The binder covers a largely hydrophobic surface of its target, where helices, strands and loops bring aromatic and aliphatic side chains together among a few charged ones. The target is a CxC2-like cysteine cluster KDZ transposase-associated domain-containing protein from Sphaerobolus stellatus, and the binder is a helical miniprotein of 73 residues. All structures and outcomes here are computed predictions, with no binding measured.

Target sequence: MYEQEVPLEELQCCIRCDSTAACFDCMDCDLPGLYCRECLLHSHRFLPCHHVRKWTGEMFTSTTLVALGLVFTMGHNGDPCPHIYSDGGPQEMIFVDTNGIHEVKVGWCWCAKARSPTLQLFASHYFPASMLRPRNAFKFRVLKYFQMLNNVARTTPWDFVDTMTRLTNIINPRSLPVSRV

Starting binder: NEELEFKIALSVYFILIEVFEKNRGKSKEEILEEMEKAIREFFVEKGISQEKYESMKEYLRQMAEIYIEENMQ

The two are predicted to dock like this:
């Protein structure tokens, strides 16, 4: 963690557009430098599982792409679906990746030939935690890593899935009754 | 019920990976047939009802088609 890094004042321009409003750093990109908000969002419209931080003039503070206004859109090259009026807007979800847990707003495609939201996630390489109204999704590479670990430990796919189900319930206990305080 | 469907869907996803790797070089149709066969065998092995299979069959087939389309490159 490199929260002690301090950008030089001469580097306050956005690395993409030269805007003097640059104050955002991506902790998961390999490119050094600060973005303005608009270039950060554009650069990350297909990378919702990156952690970002804001330079306050004295230190970096945590923020999220979703807090800055990112919507992870399905289809349309990252643009909102033309049929947004008919569905009520982006859905809040939790995405799990190898670099941690991420808050994401998902904008579905509602075109006439669109697949269900669950299958849209699958096509984007996110495995939804439920088939109906998913609130969580796992990036495929997380599941692949766990499968490789289970192959080394000689567990079955069913047992691995049972483990992932239990982990999902711990994170989001929607499937277990809460007995008392 | 929803937990069971999640376990089935995720287990099937891992089956699709294994079947695809074992059948590289075959046509899309041949790979899809092997995947559907493996899914049916999985349902029998785990004692999952034919009713549940029928309710999930189309969703699982679409998963298989998406997987094939993205990995045939």
């Amino acid at each position: 963690m490199y929260e002690q890094e301090v950008p030089l004042e001469e580097l306050q321009c956005c690395i993409r557009c030269d805007s003097t409003a640059a104050c955002f750093d991506c902790m998961d990109c390999d490119l050094p430098g600060l973005y303005c908000r608009e270039c950060l969002l554009h650069s990350h419209r297909f990378l919702p599982c990156h952690h970002v931080r804001k330079w306050t003039g004295e230190m970096f503070t945590s923020t999220t792409l979703v807090a800055l206004g990112l919507v992870f859109t399905m289809g349309h090259n990252g643009d909102p679906c033309p049929h947004i009026y008919s569905d009520g807007g982006p859905q809040e979800m939790i995405f799990v990746d190898t670099n941690g847990i991420h808050e994401v707003k998902v904008g579905w495609c509602w075109c006439a030939k669109a697949r269900s939201p669950t299958l849209q996630l699958f096509a984007s390489h996110y495995f939804p935690a439920s088939m109906l109204r998913p609130r969580n999704a796992f990036k495929f590479r997380v599941l692949k890593y766990f499968q490789m670990l289970n192959n080394v430990a000689r567990t079955t796919p069913w047992d691995f899935v049972d483990t992932m189900t239990r982990l999902t319930n711990i994170i989001n206990p929607r499937s277990l009754p809460v007995s008392r305080v | 019920n929803e937990e069971l469907e999640f376990k089935i869907a995720l287990s099937v996803y891992f089956i699709l990976i294994e079947v695809f790797e074992k059948n590289r070089g075959k046509s899309k149709e041949e790979i899809l047939e092997e995947m559907e066969k493996a899914i049916r065998e999985f349902f029998v092995e785990k004692g999952i009802s034919q009713e549940k299979y029928e309710s999930m069959k189309e969703y699982l087939r679409q998963m298989a088609e998406i997987y094939i389309e993205e990995n045939m490159q």

Binder helix 1 lays F6, L10, Y13 and F14 across a patch that includes target F127, L143 and V161. Helix 2 reaches target W158, while helix 3 covers target L119, F122 and M131. Salt bridges join binder K7 to target D162 and binder E69 to target R115. Each mutant is made from the current lead, the best binder so far, and compared with it.

The first mutant combines L10F and K46R, and it ranks worse. Binder L10 sits against target F127, L143 and V161, and binder K46 against target W158. The mutant cannot be placed reliably, so its contacts are unknown. Phenylalanine may crowd the leucine's site, but either substitution could be responsible.

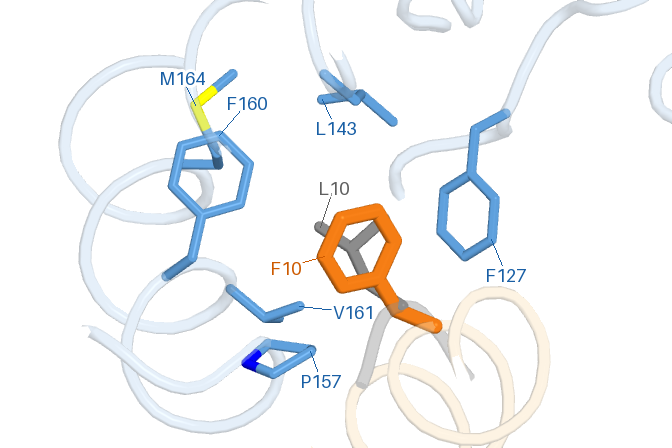
L10F near target F127, L143 and V161, with the old side chain gray, the new one orange and target residues blue. Only one of the repeated predictions is pictured each time, with dashes for its possible hydrogen bonds; the discussion ignores those that don't recur across predictions.

With K46N alone, predicted affinity is about the same. The shorter asparagine only grazes target W158, while binder Y13 picks up target L143. The lysine's contact seems dispensable, and the starting design remains the current lead.

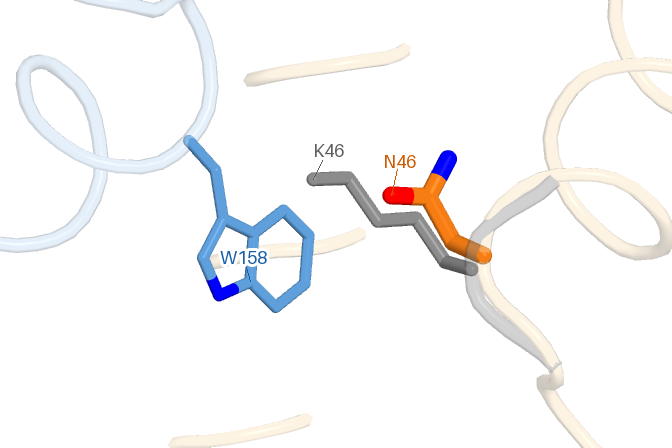
K46N beside target W158.

Pairing F14Y with E70L brings a predicted gain. Tyrosine keeps the ring against target Q147 and F160 and adds a hydrogen bond to the backbone of target L143. Leucine at 70 trades a hydrogen bond with target H125 for nonpolar contact with target A123. Either could help, and both are carried forward.

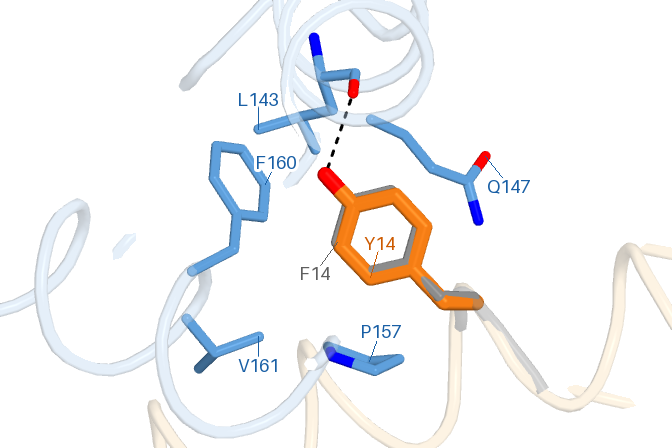
F14Y among target L143, Q147, F160 and V161.

A9L and Y67W come next, and the modelled interaction gets stronger. Alanine hardly reaches target F127, whereas leucine rests against F127, S130 and M131. Likewise, tyrosine at 67 only brushes target F122, but tryptophan lies against both F122 and F140. The larger side chains plausibly fill unused hydrophobic space, and both join the current lead.

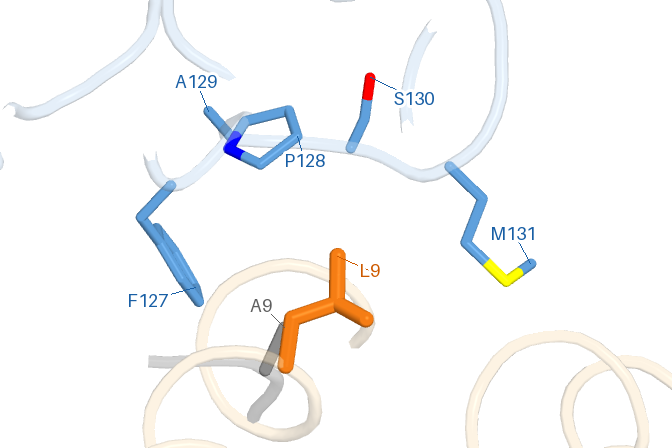
A9L alongside target residues F127 through M131.

When L10F is combined with Y13V, computed binding goes down sharply. In the current lead, both binder positions touch target F127 and L143, and Y13 also reaches target F122 and F140. No dependable pose emerges for the mutant. Losing the ring at 13 may leave a gap, and both mutants containing L10F have fared poorly, though neither isolates it.

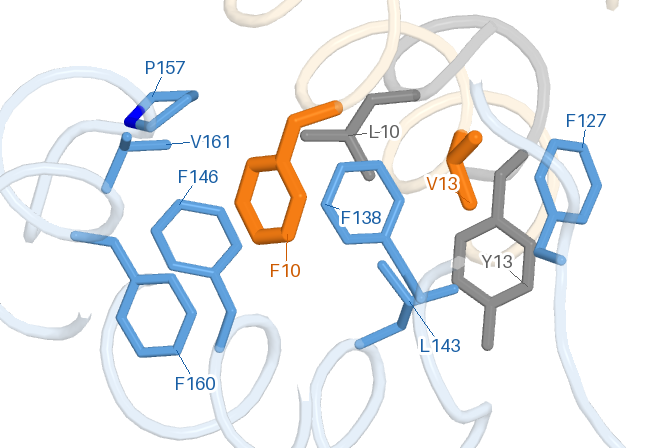
L10F and Y13V with target F127, F138, L143 and V161.

E5D with Q62R gives a large predicted loss. Binder E5 normally hydrogen bonds to the backbone of target M131, and binder Q62 to target R115. Aspartate may be too short, and arginine would bring a positive charge near another. Both ideas are tentative, because the mutant's position on the target is uncertain.

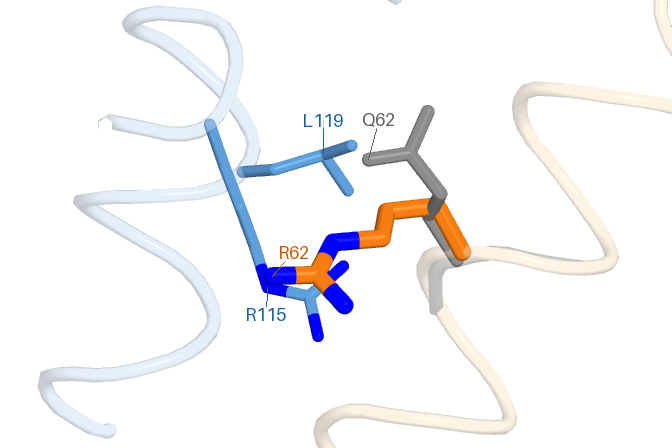
Q62R near target R115 and L119, with the mutant laid onto the current lead's pose.

The mutant carrying L16P and Y59H ranks far worse. Binder L16 has no lasting target contact, but proline lacks the backbone NH that a helix relies on and may distort helix 1. Histidine could also cover target L119 and M131 less well than binder Y59 does. There is no trustworthy complex in which to check either explanation.

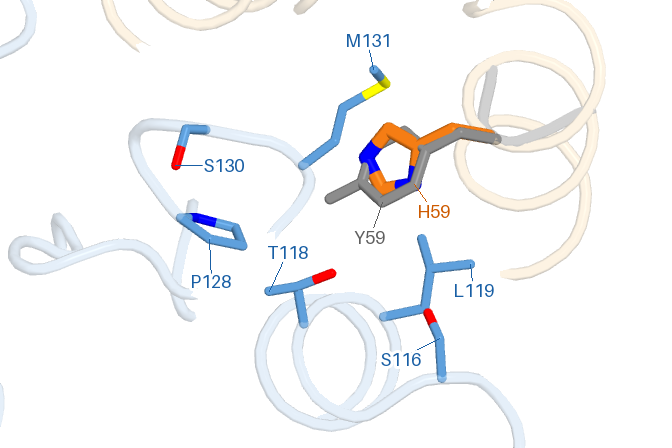
Y59H near target T118, L119 and M131, overlaid on the current lead's pose.

Predicted affinity is higher with S11N and Y13F. Phenylalanine touches the same target residues as tyrosine, namely F122, F127, F140 and L143. Asparagine at 11 just skims target V161, where serine had no steady partner. The contacts do not explain the gain, although such a nonpolar site may prefer a ring without a hydroxyl. Both substitutions are kept.

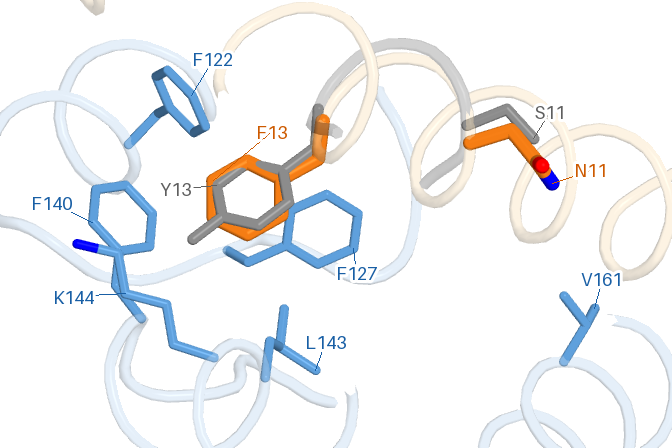
Y13F and S11N with target F122, F127, F140, L143 and V161.

Under F6I and Y59N, the modelled interaction gets much weaker. Binder F6 nestles among target F127, A129, F138, M164 and T165, while binder Y59 hydrogen bonds to target T118 and leans on L119 and M131. The mutant has no reliable pose, perhaps because removing both rings takes away too much packing.

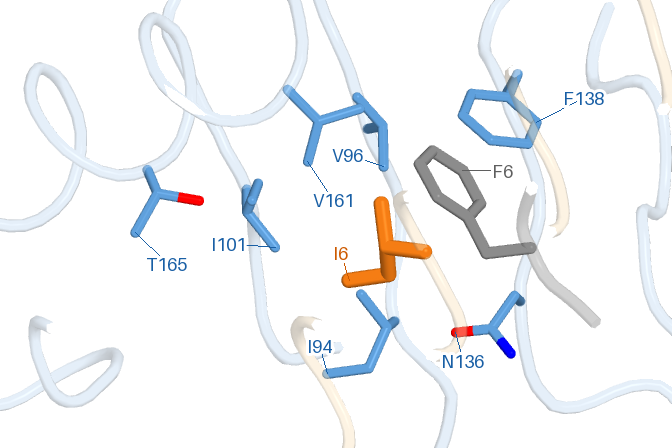
F6I with target residues including F138, V161 and T165.

L9Q together with Y59F leaves predicted affinity far lower. Glutamine still touches target F127 and M131, and even hydrogen bonds to the backbone of P128 and M131. Phenylalanine preserves the packing at 59 but cannot hydrogen bond to target T118, and binder E5 loses its hold on target M131. New hydrogen bonds are no guarantee of improvement, since they may not repay the cost of taking a polar group out of water.

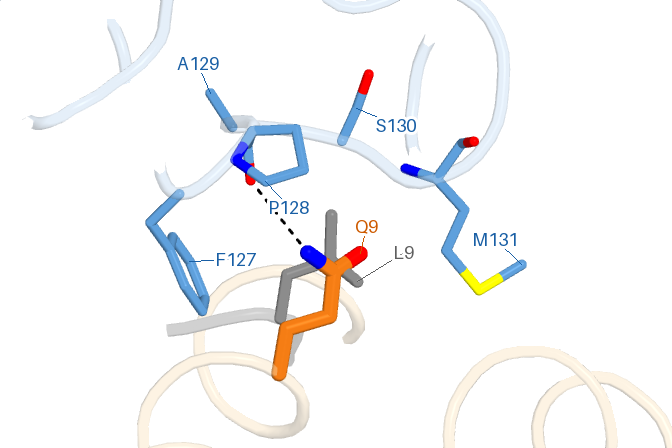
L9Q beside target F127, P128 and M131.

Exchanging the neighboring rings through F13Y and Y14F produces a predicted loss. Each keeps its packing partners, but position 14 loses the hydrogen bond to the backbone of target L143, and position 13 returns a hydroxyl to nonpolar surroundings. The binder's composition is unchanged, so the placement of that hydroxyl appears to matter.

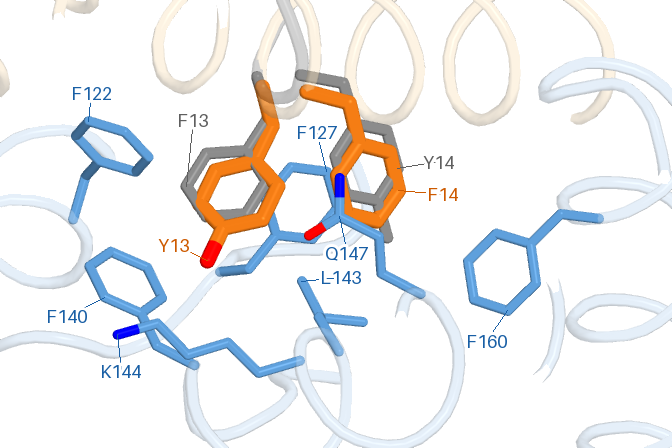
F13Y and Y14F among target F122, F140, L143, Q147 and F160.

Computed binding goes down with F6Y and L70Q. Tyrosine at 6 no longer reaches target F138 and M164, suggesting that its hydroxyl fits poorly there. At 70, leucine's contact with target H125 gives way to hydrogen bonds with H125 and the backbone of A123. Again, added polar contacts accompany a poorer result.

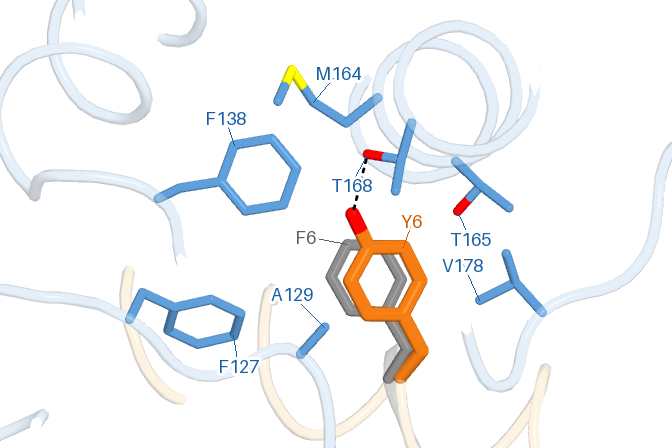
F6Y near target F127, F138, M164 and T165.

The conservative pair L10I and M63L ranks worse. Isoleucine keeps target F127 and L143 but exchanges M164 for V161, and leucine at 63 meets target F122 as methionine did. Elsewhere, binder F6 loses target F127, and binder Y59 loses its hydrogen bond to target T118. Small changes in shape may therefore unsettle other parts of the interface.

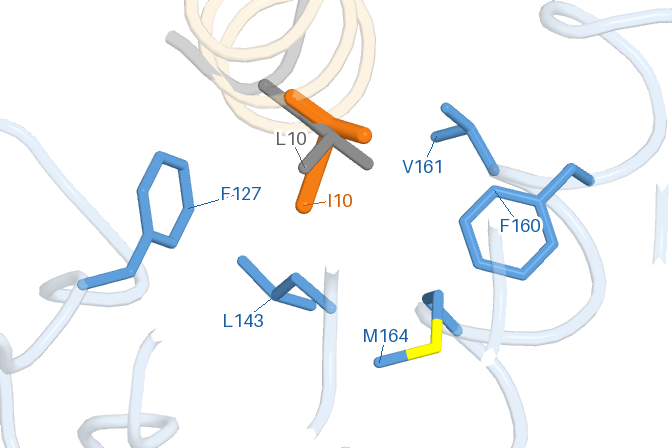
L10I among target F127, L143, V161 and M164.

E33D leaves computed binding essentially unchanged. This helix 2 position has no persistent target contact with either side chain, and its charge is preserved. The substitution is not kept.

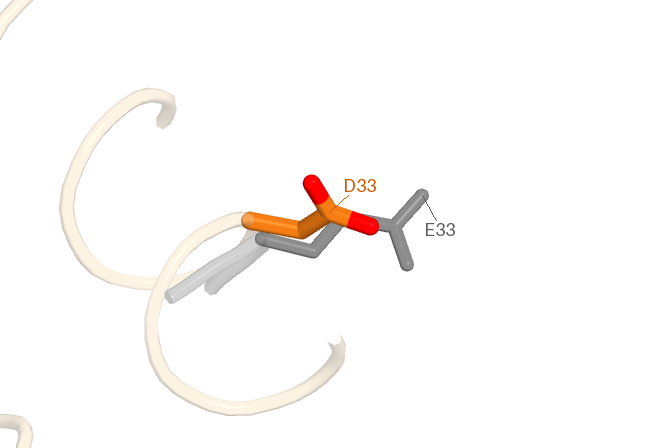
E33D, with no target residue close enough to draw.

F42Y, on its own, ranks better and is adopted. Although binder F42 touches target W158 in the starting design, it has no steady target contact in the current lead, and neither does the tyrosine. The contacts offer no explanation for this gain.

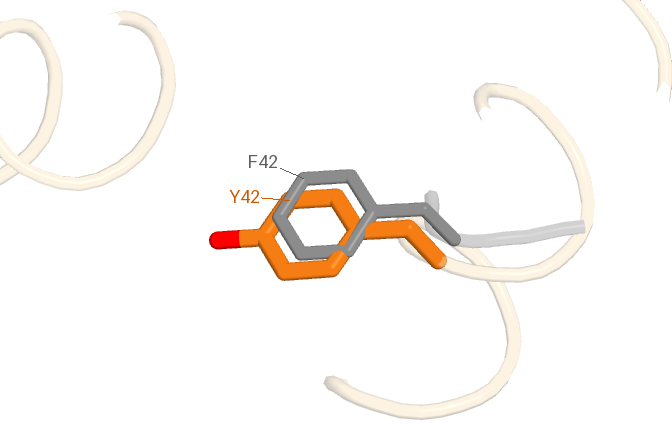
F42Y, with no target residue near enough to be shown.

This mutant is the best design overall and ranks far better than the start. It carries A9L, S11N, Y13F, F14Y, F42Y, Y67W and E70L, and its interface is predicted with confidence.

Final binder: NEELEFKILLNVFYILIEVFEKNRGKSKEEILEEMEKAIREYFVEKGISQEKYESMKEYLRQMAEIWIELNMQ

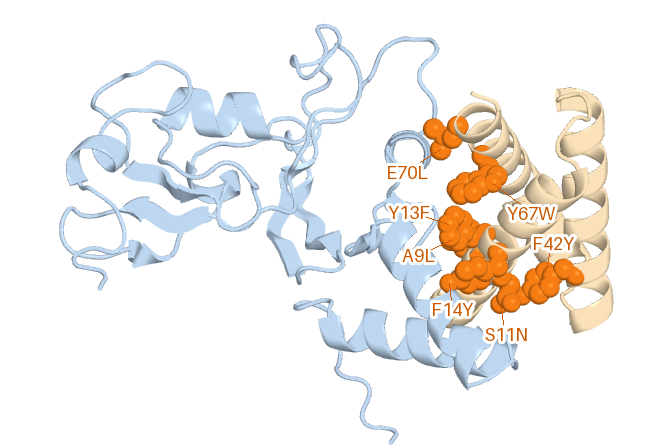
The whole final complex, with the target pale blue, the binder pale orange and side chains that differ from the start as orange spheres.

Against this target, the predictions favor a closely fitted hydrophobic face on binder helix 1. Phenylalanines at 6 and 13 and leucines at 9 and 10 gather around target F127, while tyrosine at 14 offers its hydroxyl to the backbone of target L143. On helix 3, they favor tyrosine at 59 beside target T118, tryptophan at 67 over target F122 and F140, and nonpolar side chains at 63, 66 and 70. Tyrosine is also preferred at 42, for reasons that remain unclear. Binder E5 and Q62 are best left in place, and the salt bridges from binder K7 and E69 are retained but untested.

The predictions argue against removing the interface rings, reshaping L10, making positions 6, 9 or 13 more polar, placing positive charge near target R115, or putting proline in helix 1. Most of these preferences come from paired substitutions, so they are better supported as combinations than as rules for single positions.